# Shaping a minibinder against COQ7

The target is the bacterial ubiquinone biosynthesis protein COQ7.

Target sequence: MNTATLKSASELPSHLAGEMRSNHAGETGAVWIYKGVLALSRDAEIRAFAGHHLETEQSHLGFFEDWLTSREKSLLLPLWRLSGFVLGAVSAIGGRNWVYGSIEAVETFVVKHYESQYAALEAYGDATLTAAIHRFCSDEADHRDEAGGEAKRQSVLLKAWCWVVGFGSEQAVKIARRI

Starting minibinder: VKYTEEERYRLEFERALAEFKANPTPENLKQAEKFYYDYLYYLYKNRPHGVVDFPEPIEELLA

In silico complex, binder last:
Amino acid sequence: MNTATLKSASELPSHLAGEMRSNHAGETGAVWIYKGVLALSRDAEIRAFAGHHLETEQSHLGFFEDWLTSREKSLLLPLWRLSGFVLGAVSAIGGRNWVYGSIEAVETFVVKHYESQYAALEAYGDATLTAAIHRFCSDEADHRDEAGGEAKRQSVLLKAWCWVVGFGSEQAVKIARRI
Amino acid sequence: VKYTEEERYRLEFERALAEFKANPTPENLKQAEKFYYDYLYYLYKNRPHGVVDFPEPIEELLA
Repeated sequence: MNTATLKSASELPSHLAGEMRSNHAGETGAVWIYKGVLALSRDAEIRAFAGHHLETEQSHLGFFEDWLTSREKSLLLPLWRLSGFVLGAVSAIGGRNWVYGSIEAVETFVVKHYESQYAALEAYGDATLTAAIHRFCSDEADHRDEAGGEAKRQSVLLKAWCWVVGFGSEQAVKIARRI
Repeated sequence: VKYTEEERYRLEFERALAEFKANPTPENLKQAEKFYYDYLYYLYKNRPHGVVDFPEPIEELLA
């Protein structure tokens, strides 16, 4: 049983290295989504929601920043920052249902993405890394459920936007795994 | 009675584990897993880097 340590990220097999690169990129993007919301929303409830979640996403990002070196991170981080900010800002312009709908869509994908990693993490056998990913997934699931509880009626346009957000998040992860 | 922060994490996990064993629903399993990994992550963050004395793997505790 005994002791477990957080192994160096340089020891990761290539598929987990790609997953951790995508996780760092995703947390980077998530931070900037909430910054985009905060830049444009004046709704006190939305700002409290976004501020609280920003703190959580910054904590997740901090784990990866402390653990990963520049070689293990995406080359496209400026793109992920800009994309996140624009997503957040557009959602804030769209109003309450756009913010909560967009966040629910993103977090739904993020939870699925983290959960898809569990088998490989278990096989790799670093209990510390496994615990971190489970904790982050649990936090994101809470965010999804909170946003989903606030999202109400969605117009056809908003549904299309939320689909694009989900599809875009999936494509971003595919790219970030590689670069 | 006041508990240390570590004791609070451990006791929350032990409570969730006992609840699952008494009533093994999917919801109770998720709670036990959640508190187990919260406890492990706490131990990591509050122990010297490189050496951490973790509890048994969750599979053994759930058996």

All structures and binding outcomes described here come from prediction, and none has been measured.

## The binder's loop and second helix

The first mutant carries Glu56Pro in the binder's loop, and it is a poorer predicted binder than the starting design. Glu56 has no consistent contact with the target, and the proline mutant cannot be placed reliably, so the contacts do not explain the result. Proline restricts the backbone and may disturb the shape of the loop. Glu56 stays.

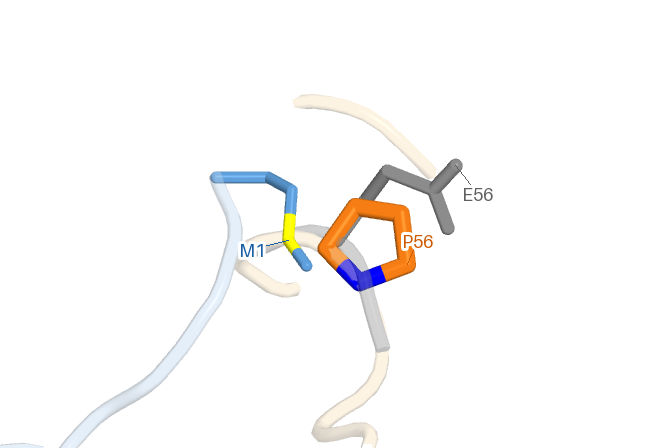
Glu56Pro overlaid on the earlier pose near target Met1, with the old side chain gray, the new one orange and target residues blue. Only one of the repeated predictions is pictured each time, with dashes for its possible hydrogen bonds; the text goes by what most predictions agree on, which may be fewer bonds.

Leu40Tyr, in the binder's second helix, is predicted to stabilize the complex. Leucine rests against target Ala131, while tyrosine keeps that contact and also reaches Ala127 and Thr128. The broad ring plausibly covers more of these small residues on the target helix, although binder Phe54 loses its own contact with Ala127. This mutant becomes the best design so far.

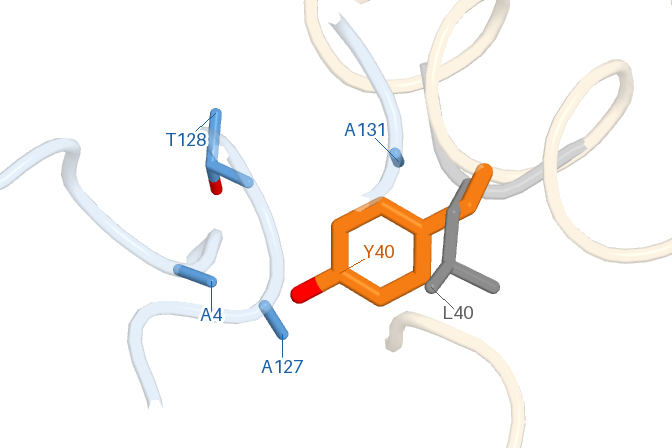
Leu40Tyr with target Ala4, Ala127, Thr128 and Ala131.

With Phe54Tyr in the binder's loop, predicted binding is essentially unchanged. In this background Phe54 lies against target Thr3. Tyrosine contacts target Asn2, Thr3 and Ala4 and makes a backbone hydrogen bond with Asn2, while binder Val51 picks up target Met1. These additions bring no clear gain, perhaps because the tip of the target chain is flexible, and Phe54 is retained.

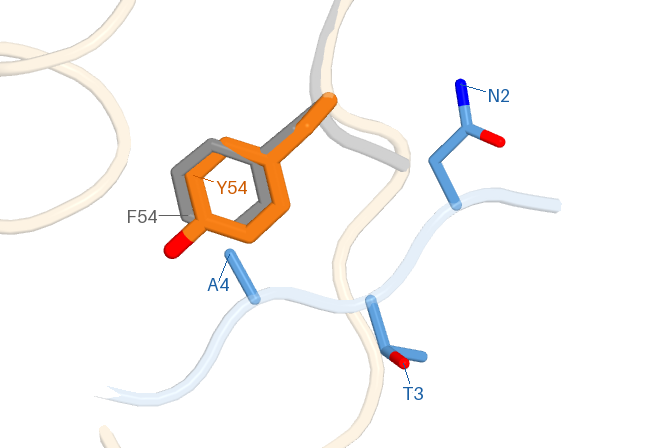
Phe54Tyr beside target Asn2, Thr3 and Ala4.

## The helical face and target Arg135

The next mutant combines Tyr37Gln and Tyr44Arg in the second helix, and predicted affinity falls sharply. Before the change, Tyr37 covers target Thr130, Ala131 and His134, and Tyr44 sits against target Leu6, Phe63 and Thr128. Afterwards no dependable binding arrangement emerges. Flexible polar side chains probably replace these rings poorly, especially beside leucine and phenylalanine, but the two effects cannot be separated. Neither substitution is kept.

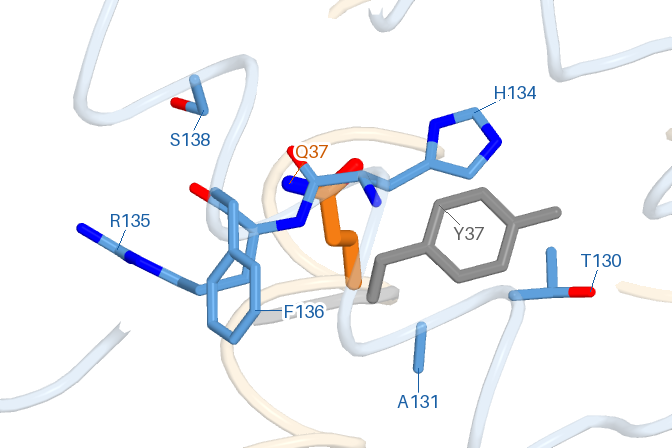
Tyr37Gln overlaid on the earlier pose, with target residues including Thr130, Ala131 and His134.

Asp38Ser together with Tyr44Trp, on the same helix, is predicted to be beneficial. Asp38 forms a salt bridge with target Arg135, whereas serine only grazes it, and Tyr9 of the binder's first helix gains a hydrogen bond to that arginine. Trp44 meets the same target residues as the tyrosine did, Leu6, Phe63 and Thr128, and binder Tyr40 gains target Ala4.

The larger ring may fill this mostly nonpolar patch better, though either substitution could be responsible. The salt bridge, at least, appears dispensable. Both substitutions enter the best design so far.

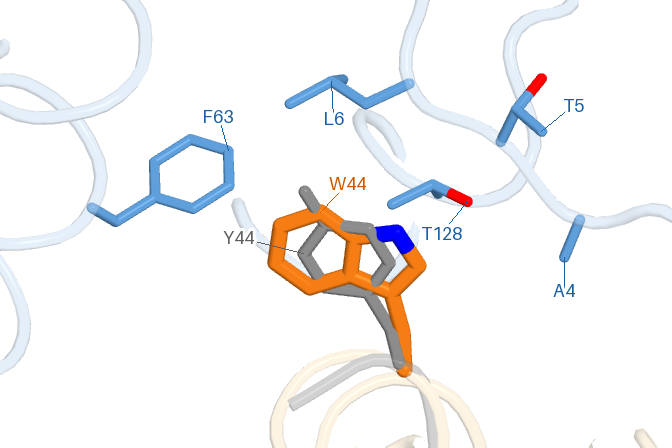
Tyr44Trp among target Ala4, Thr5, Leu6, Phe63 and Thr128.

In the first helix, Tyr9Trp is predicted to be neutral. Tyrosine's hydrogen bond to target Arg135 gives way to a tryptophan lying against the same residue. Aromatic rings often associate well with arginine, so one interaction may roughly repay the loss of the other. The design keeps Tyr9.

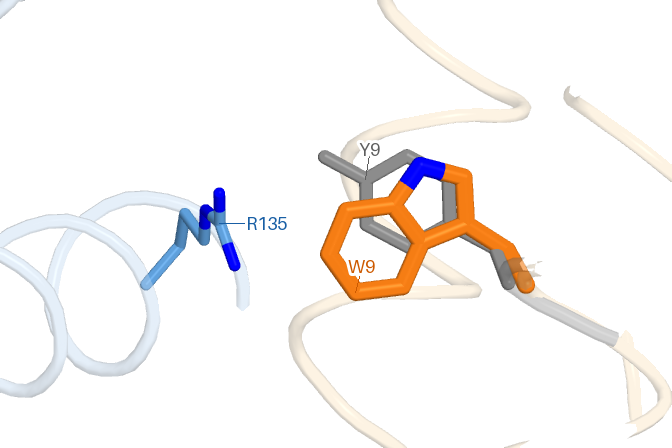
Tyr9Trp next to target Arg135.

## The target's N-terminal segment

Pairing Tyr40Leu, a return to the starting residue, with Asp53Ser in the loop gives a better predicted binder. Leu40 keeps target Ala131 but gives up Ala4, Ala127 and Thr128. Asp53 only brushes target Asn2, and Ser53 is in similarly light contact along Met1 to Ala4. Elsewhere, binder Val52 gains a backbone-to-backbone hydrogen bond with target Ala4, binder Phe54 regains target Ala127, and binder Trp44 gains target Thr5 while losing Phe63.

The smaller residue at position 40 may give the loop room to settle, or serine may suit the loop better than aspartate. Since Tyr40 was favored earlier, the value of a side chain may depend on its neighbors. This double mutant is now the best design so far.

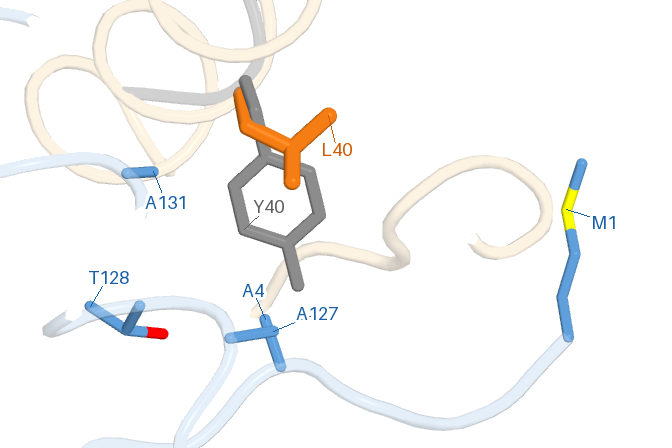
Tyr40Leu with target Met1, Ala4, Ala127, Thr128 and Ala131.

Val52Gln and Ser53Tyr, adjacent in the binder's loop, are together predicted to destabilize the complex severely. Val52 supplies the backbone hydrogen bond to target Ala4, with Ser53 skimming the N-terminal residues, but the mutant has no trustworthy placement. Glutamine has the same backbone groups as valine, so a plausible cause is that the larger side chains alter the loop's shape or crowd the target. Both are discarded.

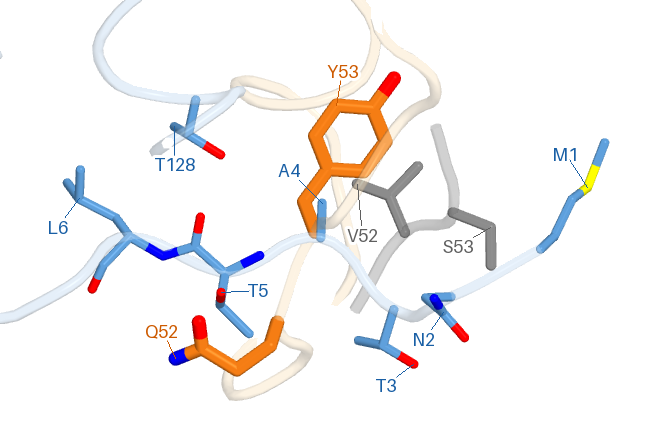
Val52Gln and Ser53Tyr overlaid on the earlier pose, with target Met1 through Leu6 and Thr128.

## Along the target helix from Ala127 to Ser138

When Lys34Gln and Leu40Ile are made in the second helix, predicted binding is greatly reduced. Lys34 lies against target Ser138, whereas glutamine makes only glancing contact with His134 and Ser138. Isoleucine still meets target Ala131. Farther away, binder Trp44 loses target Ala4, binder Val52 loses its hydrogen bond to that alanine, and binder Phe54 loses target Thr128.

The binder may shift because isoleucine branches close to the backbone, or because the lysine contact is weakened. Neither substitution goes forward.

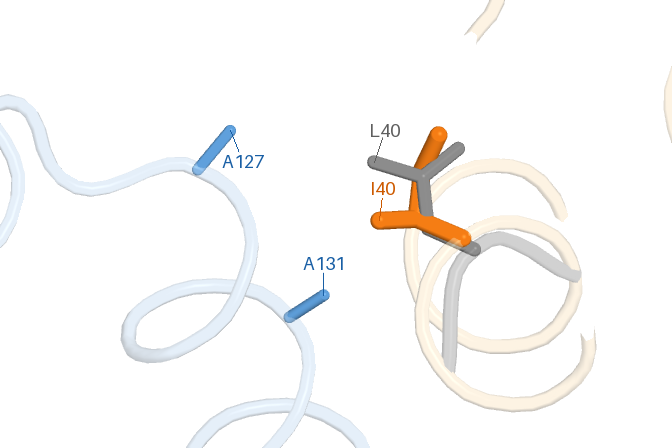
Leu40Ile facing target Ala127 and Ala131.

Tyr9Ile with Leu40Lys makes a much poorer predicted binder. In the best design so far, Tyr9 has only a faint contact with target Arg135, and Leu40 sits on target Ala131. The mutant finds no well-defined position. Burying a charge against alanine's methyl group would probably be costly, although the change in the first helix may also contribute. Tyr9 and Leu40 remain.

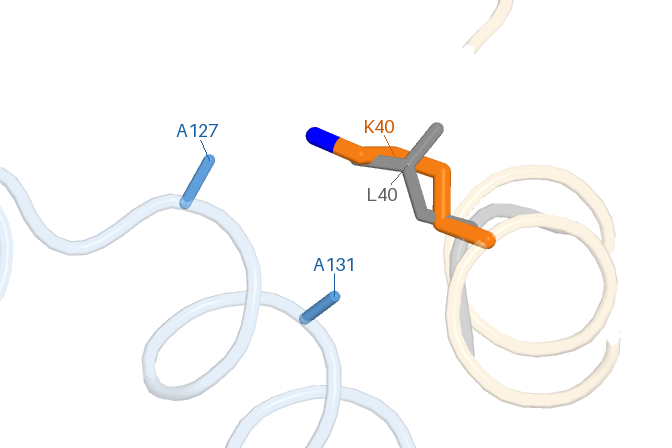
Leu40Lys facing target Ala127 and Ala131.

Phe54His, alone in the loop, is predicted to be deleterious. Phenylalanine links target Ala4 in the N-terminal segment with Ala127 and Thr128 in the helix. Histidine touches target Asn2 and Ala4 but lets go of the helix, suggesting that a smaller, more polar ring spans this junction less well.

Binder Ser38 gains a hydrogen bond to target Arg135, binder Tyr42 meets the same arginine, and binder Leu40 reaches target Ala127. These gains do not compensate, and Phe54 stays.

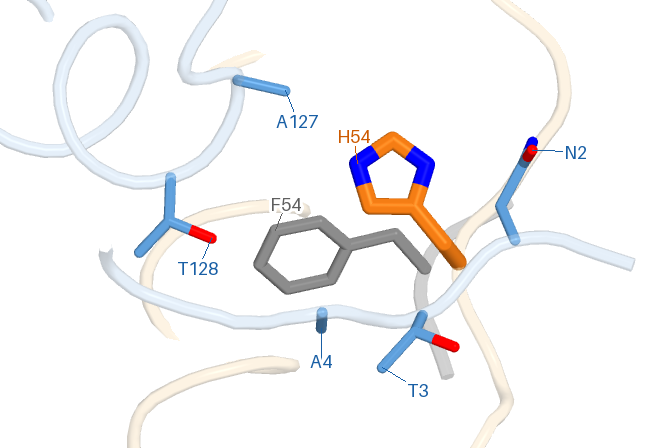
Phe54His with target Asn2, Thr3, Ala4, Ala127 and Thr128.

With the single substitution Lys34Ile, predicted affinity falls steeply. Lysine contacts target Ser138, and the isoleucine mutant cannot be positioned with any certainty. A long, charged side chain probably suits this polar end of the site better than a branched hydrophobic one. Target Asp142 is nearby and could favor a positive charge, although no salt bridge is seen. Lys34 is kept.

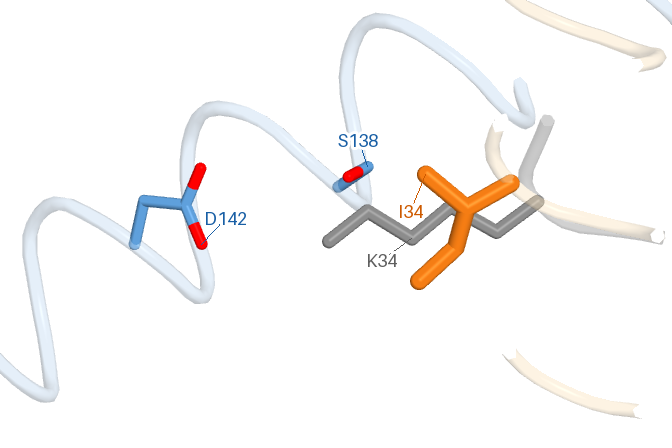
Lys34Ile near target Ser138 and Asp142.

## The binder's aromatic side chains

Trp44His in the second helix, combined with Phe54Trp in the loop, is predicted to be strongly deleterious. Trp44 lies against target Ala4, Thr5, Leu6 and Thr128, and Phe54 shares Ala4 and Thr128 with it. No reliable complex is obtained for the mutant. Shrinking one ring while enlarging the other may spoil their joint fit, though the share of each is unknown. The pair is dropped.

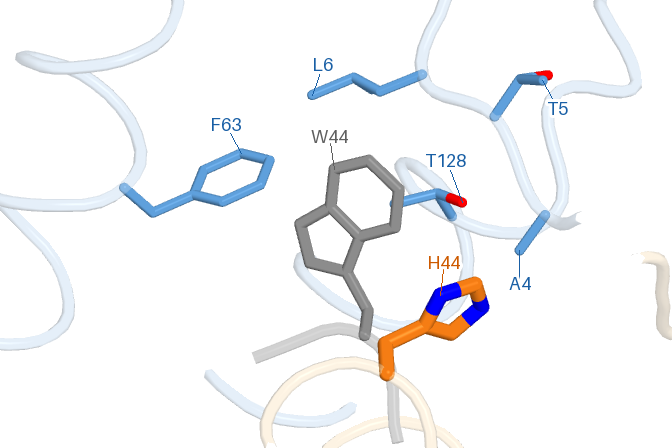
Trp44His overlaid on the earlier pose, with target Ala4, Thr5, Leu6, Phe63 and Thr128.

Tyr41Leu, in the second helix, is predicted to destabilize the complex greatly. Tyrosine nestles among target Phe63, Ala131, Ala132, Arg135 and Phe136, and with leucine the binding mode becomes uncertain. Hydrophobicity alone seems insufficient here: leucine lacks the reach, flat face and hydroxyl of tyrosine. Because this is the only substitution, the loss can be assigned to position 41, which keeps its tyrosine.

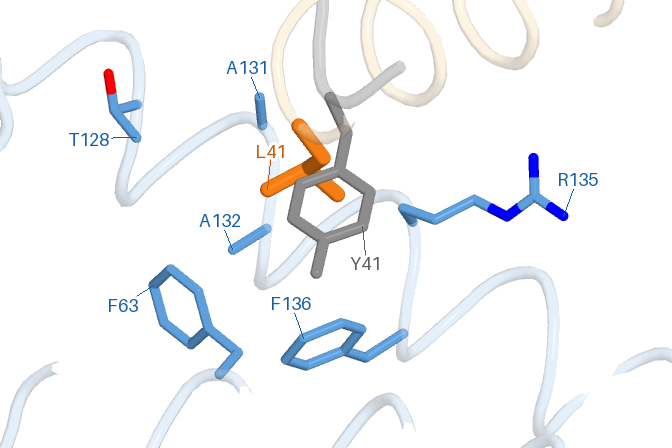
Tyr41Leu among target Phe63, Thr128, Ala131, Ala132, Arg135 and Phe136.

The mutant bearing Tyr37His and Phe54Trp is a far poorer predicted binder. Tyr37 covers target Thr130, Ala131 and His134, and Phe54 sits between target Ala4, Ala127 and Thr128, but their replacements yield no convincing arrangement. Histidine may cover too little of the helix, or tryptophan may be too bulky for the junction. Phe54Trp is never tested alone, so its role stays unresolved. Neither substitution is adopted.

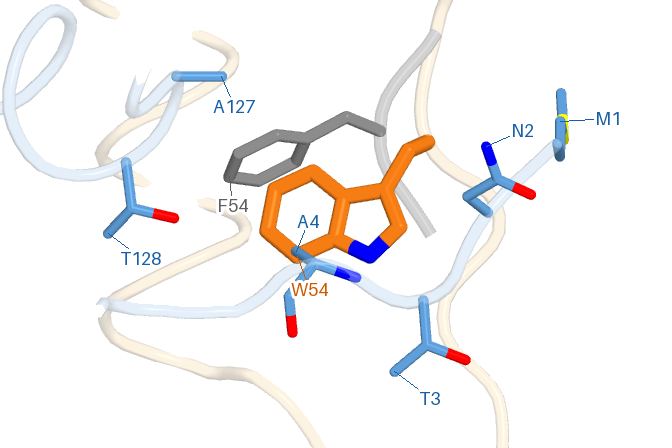
Phe54Trp overlaid on the earlier pose, with target Met1 through Ala4, Ala127 and Thr128.

For Tyr37Thr plus Tyr41Phe, predicted binding is markedly reduced. The two tyrosines meet at target Ala131, with Tyr37 extending toward target His134 and Tyr41 toward target Phe63 and Phe136. The mutant's position on the target is unresolved. Threonine removes a whole ring and phenylalanine only a hydroxyl, which makes position 37 the likelier cause, but that hydroxyl could matter too. Both tyrosines are retained.

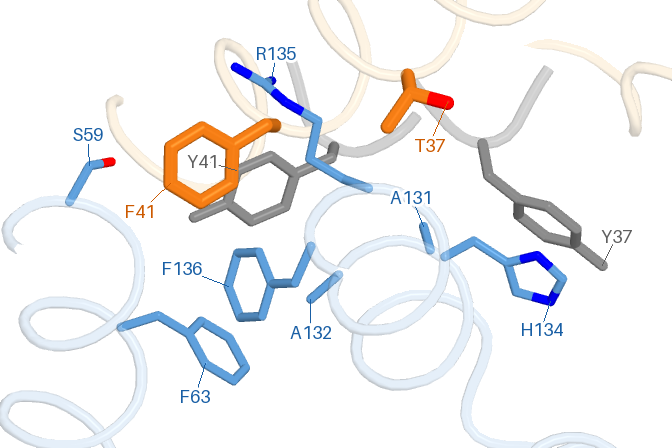
Tyr37Thr and Tyr41Phe overlaid on the earlier pose, with target residues including Phe63, Ala131, His134 and Phe136.

## The whole interface

The best design overall is the one reached with Tyr40Leu and Asp53Ser. It differs from the start by Asp38Ser, Tyr44Trp and Asp53Ser, and it is a much better predicted binder, with a confidently modelled interface.

Final sequence: VKYTEEERYRLEFERALAEFKANPTPENLKQAEKFYYSYLYYLWKNRPHGVVSFPEPIEELLA

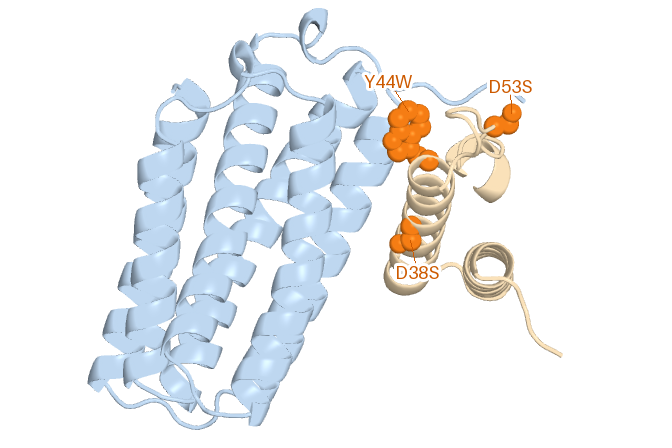
The final complex, with the target pale blue, the binder pale orange and the side chains that differ from the start as orange spheres.

The predictions favor a binder whose second helix presents a largely aromatic face. Tyr37 covers target Thr130, Ala131 and His134, Tyr41 occupies the patch around target Phe63 and Phe136, and Trp44 joins the target's N-terminal segment to Thr128. Among these rings, binder Leu40 rests on target Ala131, although tyrosine is preferred there in the starting background. Long polar side chains complete the face, with binder Lys34 against target Ser138 and binder Lys45, which is never varied, hydrogen bonding to target Ser59.

In the binder's loop, the predictions favor a Val52 backbone that pairs with target Ala4, and a phenylalanine at position 54 that bridges target Ala4, Ala127 and Thr128. Small, neutral serines are accommodated at binder positions 38 and 53, though each arrives alongside another substitution.

The clearest things to avoid in the binder, each predicted to be deleterious alone, are leucine at 41, isoleucine at 34, histidine at 54 and proline at 56. The double mutants add less certain warnings against smaller or more polar residues at 37 and 44, lysine or isoleucine at 40, and bulkier side chains at 52 to 54.